Student: Which surface of the anti-CBASS protein Acb1 does this minibinder cover?

Target: MKFGYSKLMLDLGSASRIRKAAMKVIEGTEKEKDQAVLDVINIPATELHATLMYDKRNPDIIPDTNRASYKAKVTGVERLGTPGGNYYALVLLCESEGITKRHEELLEQGFKHSWPDLKIHVSLNYGDQVTVAYPIIKEAFEKGYLPTEVTLGAECWNECR

Starting binder: MTEEQRERYVRILERFEEEYGSDAAGNMTESEIEALAEENGVSDYPDFAEVYNEFVEDIFEPI

Predicted complex (target, then binder):
Amino acid sequence: MKFGYSKLMLDLGSASRIRKAAMKVIEGTEKEKDQAVLDVINIPATELHATLMYDKRNPDIIPDTNRASYKAKVTGVERLGTPGGNYYALVLLCESEGITKRHEELLEQGFKHSWPDLKIHVSLNYGDQVTVAYPIIKEAFEKGYLPTEVTLGAECWNECR
Amino acid sequence: MTEEQRERYVRILERFEEEYGSDAAGNMTESEIEALAEENGVSDYPDFAEVYNEFVEDIFEPI
């Protein structure tokens, strides 16, 4: 069994608050609000997460059991990559001492993260729509509509893709 | 873009990863990519972005 990919699932309450923040920015447009929110946040609420570990090199390490959830501060809104890339993403950037410590515990168990540092983030929109979605979510952040804190967890494990 | 320019842009990304670690380019923000291009005197950012997307195709973080 391979366990290289750990996700911290976003709390559904946190997901609902993010969607409401996007809707608040859209309110002044003639677009249908529900469809416009789907254009801006095109990842289903039940699939929103932050990656805790992604280790392609050690697929056979069995992690210890952990059922914790963590509070994470929302520190920014960014785009991962550039337009035209297969995985261009609109993300919330996050900080959390608890998530950072759990990541370090996994490193001590022998996992090796695929990127040099953990960049805690929650992807909201994936693909070509990121260019249109970014200014909407950035505005929600600048106006203070986004939650300042979200809840991430419990962790679940999958194979790396 | 010319092949020479493409090779120059690949070397910028390779040097970035020499400094920050293997696969470090795979989770860069667009702001960080733009800053890297500016720091290295890139004259045609759309061409650099194309090279970046090809460079990270297999190492980008999954959804």
């Amino acid at each position: 069994m391979k366990f290289g990919y750990s996700k911290l699932m976003l709390d559904l309450g946190s997901a609902s608050r993010i969607r409401k923040a996007a809707m608040k920015v859209i309110e002044g447009t003639e677009k249908e609000k529900d469809q416009a929110v789907l254009d801006v946040i095109n990842i289903p609420a039940t699939e929103l997460h932050a990656t805790l570990m992604y280790d392609k090199r050690n697929p056979d390490i069995i992690p210890d059991t952990n059922r914790a959830s963590y509070k994470a501060k929302v520190t920014g809104v960014e785009r991962l990559g550039t337009p035209g890339g297969n995985y261009y993403a609109l993300v919330l950037l996050c900080e959390s001492e608890g998530i950072t410590k759990r990541h370090e515990e996994l490193l001590e168990q022998g996992f090796k993260h695929s990127w040099p540092d953990l960049k805690i983030h929650v992807s909201l929109n994936y693909g070509d729509q990121v260019t249109v979605a970014y200014p909407i979510i950035k505005e929600a952040f600048e106006k203070g509509y986004l939650p300042t804190e979200v809840t991430l967890g419990a962790e679940c494990w999958n194979e790396c893709r | 873009m010319t092949e020479e320019q493409r090779e120059r842009y690949v070397r910028i990304l390779e040097r970035f990863e020499e400094e920050y670690g293997s696969d470090a380019a795979g989770n860069m923000t667009e702001s960080e990519i733009e800053a890297l291009a500016e720091e290295n005197g890139v004259s045609d950012y759309p061409d650099f972005a194309e090279v970046y997307n090809e460079f990270v195709e297999d190492i980008f973080e999954p959804i």

Tutor: It initially covers the target's strand and loop from E78 to Y88, plus W115, P116, K119 and H121. The structures are computed, and every binding verdict is derived from them without measurement.

Student: Take D23L/I59Y/E61L. Binder D23 grazes target S114 to P116, I59's backbone bonds to W115, and E61 rests against W115 and H121. Does this cost binding?

Tutor: Yes, predicted binding falls sharply. L23 meets target S114 and L61 meets R161, but Y59 finds no steady partner. Lost contacts with target W115 and T82 may explain it.

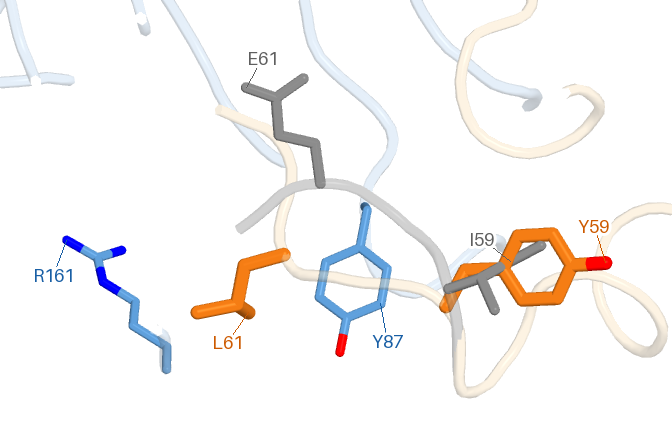
E61L and I59Y near target Y87 and R161, with old side chains gray, new ones orange and target residues blue. These views use one predicted model apiece and draw its polar contacts as dashes; a bond that most other predictions lack is treated as absent in the text.

Student: D23E/D58E/E61D changes two of those residues, plus D58, which has no steady partner. Does this variant bind less well?

Tutor: No, it is predicted to bind better and becomes the parent. The binder shifts: E23 pairs backbones with target Y54, E58's backbone bonds to K56, and D61 meets Y87. Binder E17 and E18 also reach target R57. The charges are unchanged, so side-chain length probably matters.

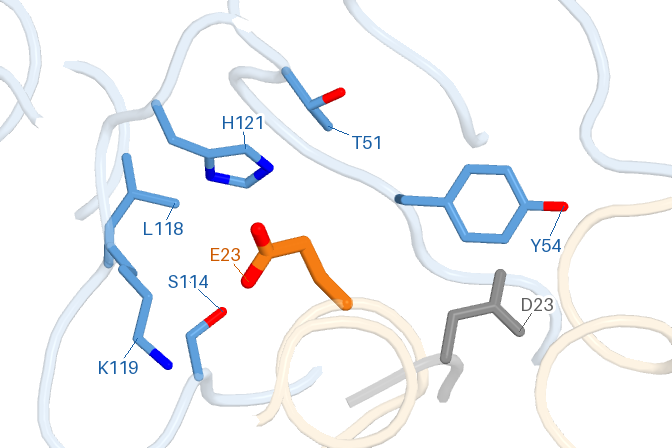
D23E amid target Y54, S114 and H121, with the old binder laid onto the new pose.

Student: For V56I/F60L/I63L, binder V56 touches target Y87, F60 touches Y54 and Y87, and I63 has no steady contact. Is complex formation favoured?

Tutor: Disfavoured, in the prediction. I56 and L60 keep those partners, and L63 only brushes the target. Losing binder E17's salt bridge and E23's backbone bond may contribute.

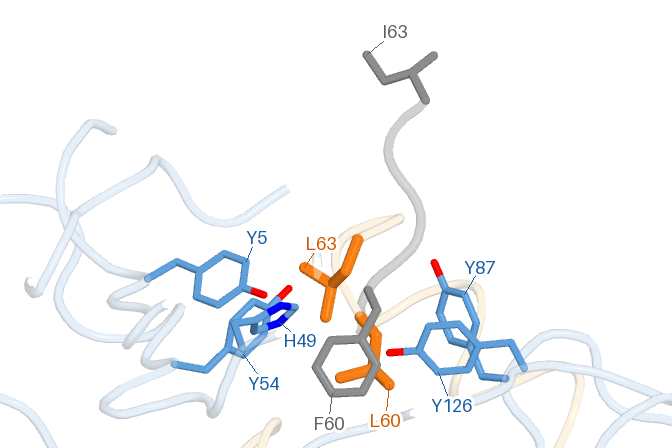
F60L and I63L near target Y5, Y54, Y87 and Y126.

Student: In the parent, E14 grazes target R57, E18 salt-bridges it, and E58's backbone bonds to K56. Does E14T/E18I/E58Y attach better?

Tutor: No, far less well, as modelled. T14 loses touch and Y58 only skims target K56. I18 still contacts R57 but cannot pair with its charge, and binder E17's bridge goes too, possibly adding to the loss.

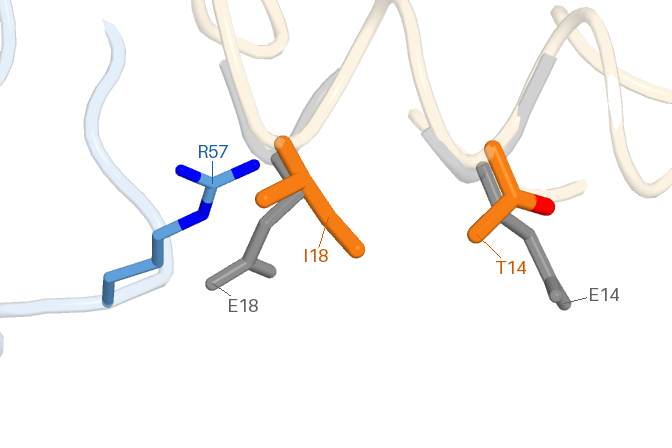
E18I and E14T beside target R57.

Student: E18S/I33L/I59R alters that same E18, along with I33, against target G81, and I59, whose backbone bonds to Y54 and K56. Is binding unaffected?

Tutor: No, predicted binding drops steeply. No reliable pose emerges, so repulsion between binder R59 and target K56 is only a guess.

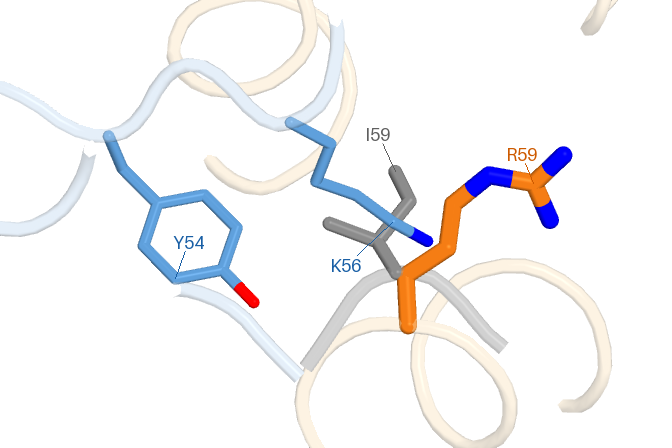
I59R near target Y54 and K56, overlaid on the parent's pose.

Student: R8K/E58D/I59F changes binder R8, which has no steady partner, and both residues bonded to target K56. Is there a cost?

Tutor: Yes, a large predicted one. K8 stays uninvolved, while D58 and F59 only graze the target. Their backbone bonds vanish, suggesting that these side chains influence how the main chain sits.

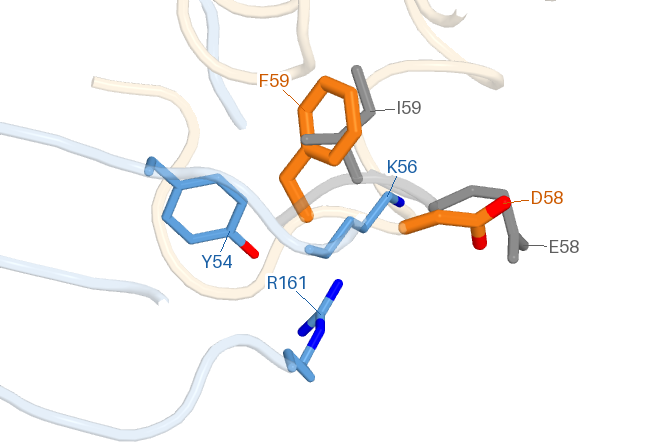
I59F and E58D near target Y54, K56 and R161.

Student: Binder E19 brushes target K112, E23 holds Y54, and A49 sits against T82. Does E19K/E23M/A49E bind less well?

Tutor: Yes, far less well by prediction. Its placement is too uncertain for contacts to explain why.

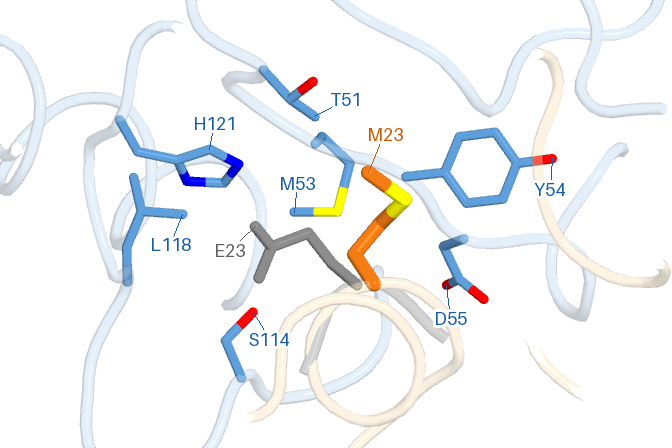
E23M among target Y54, S114 and H121, overlaid on the parent's pose.

Student: Binder E18 and E32 form salt bridges with target R57 and K119, and Y52 skims G81. Does E18K/E32D/Y52K favour the complex?

Tutor: It is strongly disfavoured in the model, with no dependable pose. Lysine at binder 18 could repel target R57, though nothing isolates that effect.

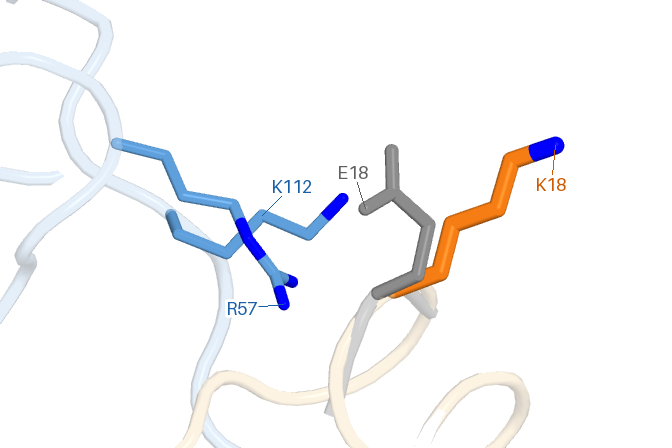
E18K near target R57 and K112, overlaid on the parent's pose.

Student: Consider N27T/I59N/F60L. Binder N27 contacts target L80, K119 and H121, I59 holds Y54 and K56, and F60 lies against Y54 and Y87. Does it attach better?

Tutor: Yes, it is predicted to, and it becomes the parent. T27 keeps those partners, minus a hydrogen bond to target H121, and N59 keeps the K56 bond. L60 touches target Y54 while its backbone bonds to Y87 and R161. Binder E57 gains target N86, though E17's salt bridge disappears. The tail may seat better, but F60L also appeared in a weaker variant, so it cannot take sole credit.

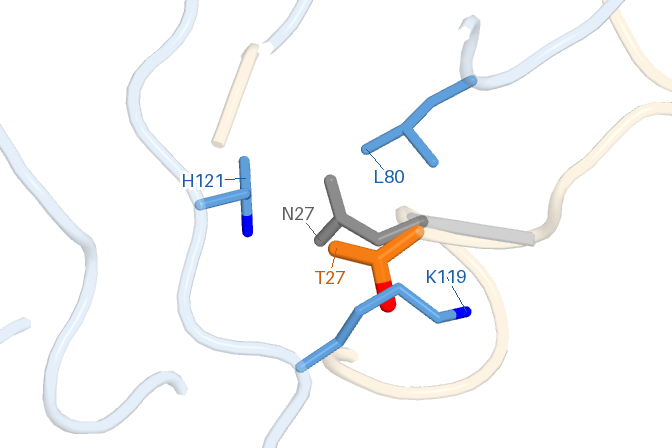
N27T beside target L80, K119 and H121.

Student: Now binder S22 touches target Y54 and K56, I33 touches G81, and E58's backbone bonds to R161. Does S22G/I33L/E58D leave binding unaffected?

Tutor: No, computed binding drops greatly. The binder shifts, with G22 grazing target P116, L33 on T82 and D58 bonded to N86. Glycine removes a side chain and tends to loosen helices, perhaps releasing target Y54.

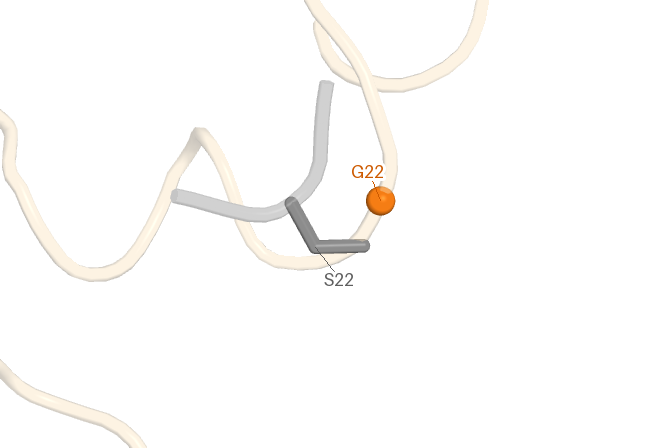
S22G with the old binder laid onto the new pose and no target residue close enough to draw.

Student: The backbones of binder M28 and N59 bond to target G81 and K56, and E30 brushes R79. Does M28T/E30Q/N59Y cost anything?

Tutor: Yes, much predicted binding is lost. T28 keeps its bond, Q30 engages target R79 and Y88, and Y59 moves to Y87. These gains come with a shifted pose that pulls binder S22 off target Y54 and K56, apparently a poor trade.

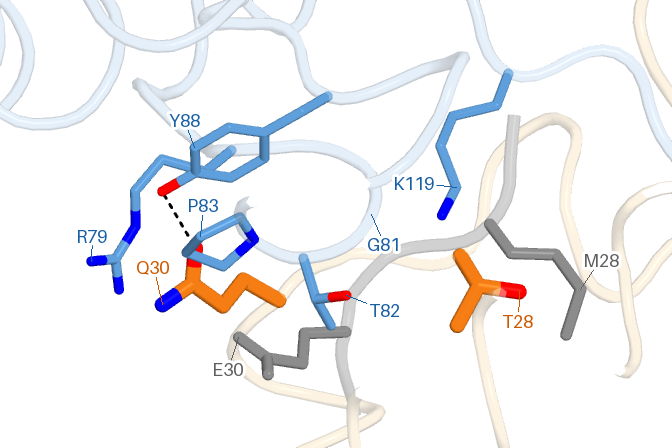
E30Q and M28T near target R79, G81 and Y88.

Student: Binder A49 touches target T82, P62 lies against Y87 and Y126, and I63 meets Y5 and Y54 while bonding to T51 and H121. Does A49T/P62A/I63M bind less well?

Tutor: Yes, the model makes it far weaker. T49 keeps target T82, A62 keeps only Y87, and M63 moves to Y126. Proline's rigidity and isoleucine's branching may hold the tail in place.

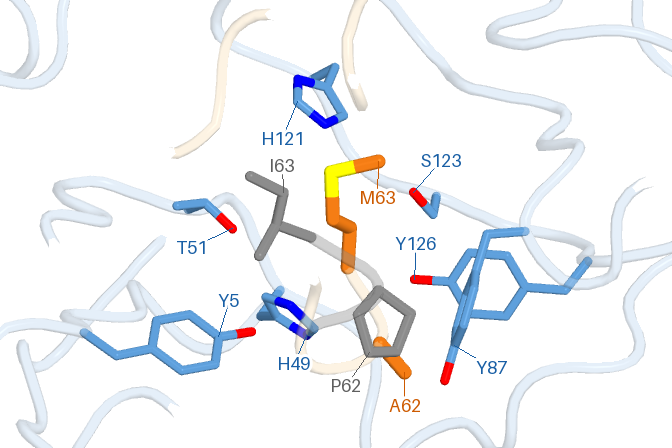
I63M and P62A among target Y5, T51, Y87, H121 and Y126.

Student: Binder E30 grazes target R79, E57 bonds to N86 and R161, and D61 contacts Y5 and bonds to Y54 and R161. Is E30P/E57K/D61H favoured?

Tutor: It is predicted to be disfavoured. P30 meets target R79 and H61 retains bonds to Y54 and R161, but K57 merely touches N86. Binder L60 loses its backbone bonds too, suggesting that the acids help organize this stretch.

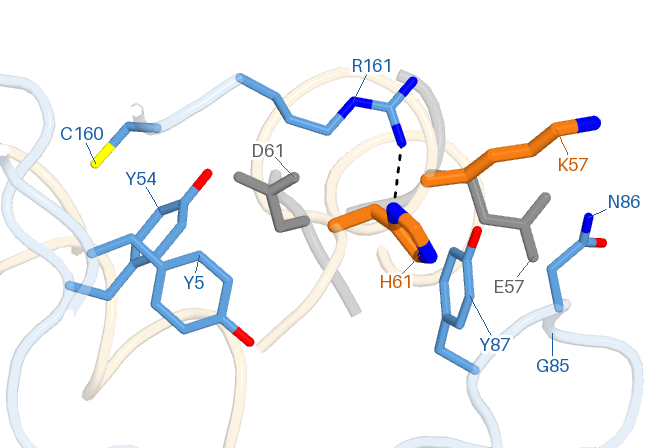
D61H and E57K near target Y54, N86 and R161.

Student: N59R/D61W/P62I changes the binder residues holding target K56, Y54 and Y126, respectively. Does it attach better?

Tutor: No, predicted attachment is much poorer. R59 keeps its backbone bond, but W61 and I62 hardly reach the target. Tryptophan is probably too bulky for aspartate's hydrogen-bonded niche.

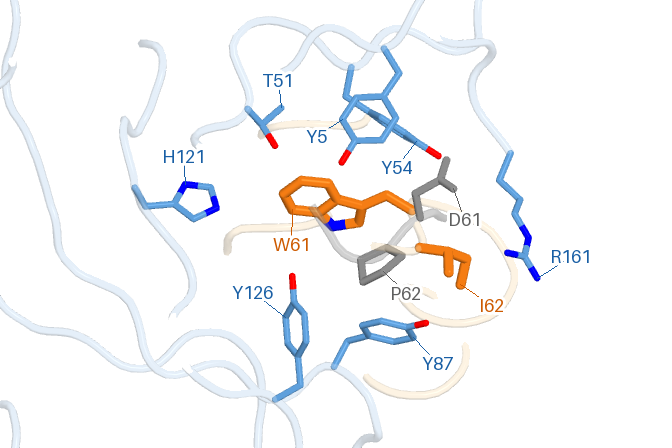
D61W and P62I near target Y5, Y54, Y87 and R161.

Student: E30T/N59L/D61P also alters the binder's links to target K56 and Y54, plus its light touch on R79. Is binding unaffected?

Tutor: No, it is expected to fall heavily, and no trustworthy pose appears. Proline lacks both a carboxylate and a backbone NH, which might disrupt bonding at binder 61.

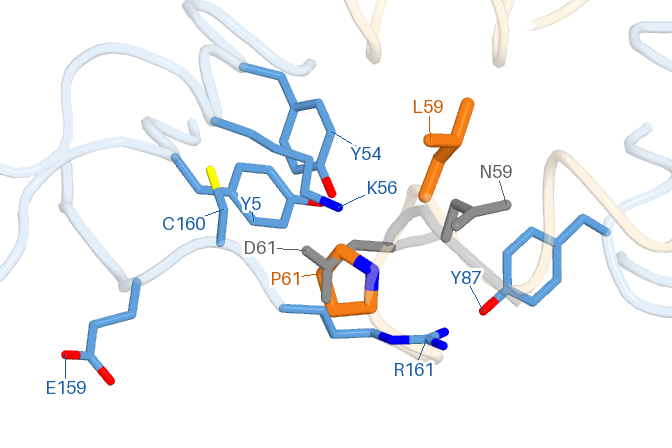
D61P and N59L near target Y54, K56 and R161, overlaid on the parent's pose.

Student: Binder E23 rests against target Y54 and H113, E32 salt-bridges K119, and D61 bonds to Y54 and R161. Does E23M/E32Q/D61E cost binding?

Tutor: Yes, a great deal in the prediction. The pose shifts, M23 moves to target K56, S114 and W115, and E61 merely touches Y54. Neutral Q32 loses the salt bridge, one plausible cause.

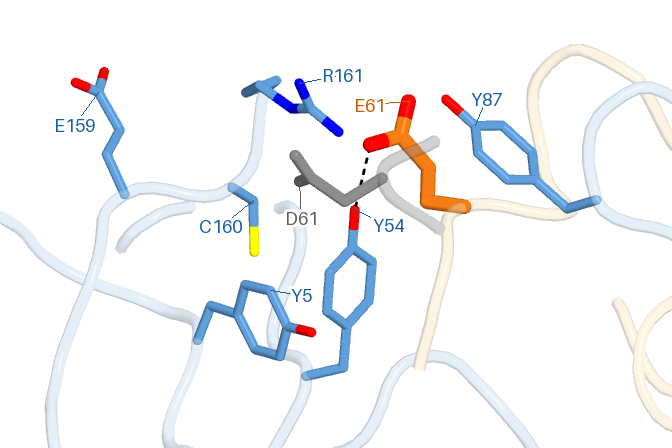
D61E near target Y5, Y54 and R161.

Student: E32L/E57D/D61N changes the binder acids holding target K119, N86 and Y54. Does it bind less well?

Tutor: Yes, far less well as computed, with no credible pose. Removing two charges and shortening a third side chain may weaken several anchors together.

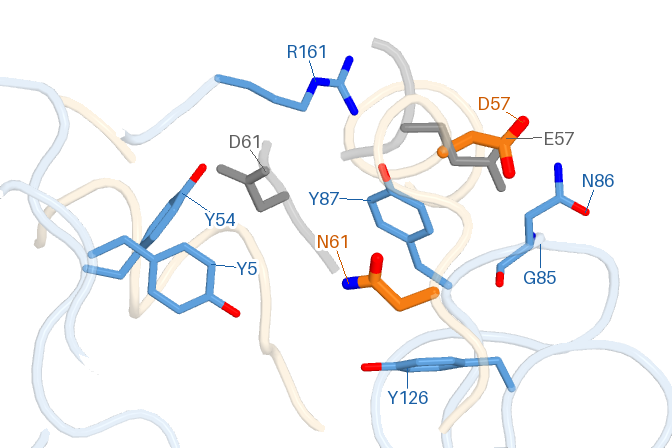
D61N and E57D near target Y54, N86 and R161, overlaid on the parent's pose.

Student: Binder M28 pairs backbones with target G81, while D61 and I63 both lie against Y5 and Y54. Is M28A/D61E/I63L favoured?

Tutor: Disfavoured, the model says, although most contacts survive. E61 loses the side-chain bond to target Y54, and binder L60 its bond to Y87, so the longer acid may fit less precisely.

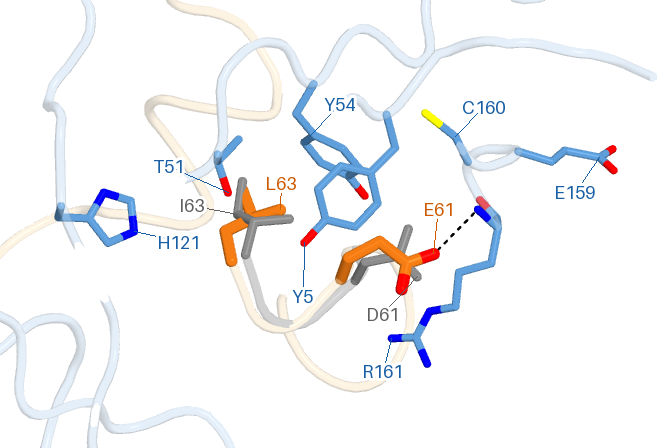
D61E and I63L near target Y5, T51, Y54 and R161.

Student: Which design is best overall?

Tutor: The one carrying D23E/N27T/D58E/I59N/F60L/E61D, with a confidently modelled interface and far better predicted binding than the start.

Final binder: MTEEQRERYVRILERFEEEYGSEAAGTMTESEIEALAEENGVSDYPDFAEVYNEFVEENLDPI

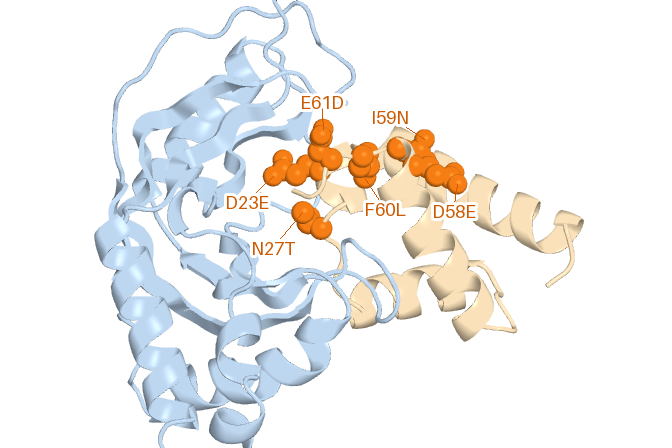
The final complex, with target pale blue, binder pale orange and side chains differing from the start as orange spheres.

Student: What does this target want from a binder?

Tutor: The predictions favour a tail fitted among target Y5, Y54, Y87, Y126 and R161. On the binder, that means glutamate at 57 for hydrogen bonds, a short acid at 61, and nonpolar L60, P62 and I63, with E58 and N59 bonding through their backbones. Binder S22 and E23 cover target Y54, T27 and M28 make backbone bonds to K119 and G81, and E32 supplies a salt bridge to K119.

They disfavour aromatics at binder 59, bulk or proline at 61, and removing acids near the target's basic residues. Since replacements always come in groups, these preferences remain inferences.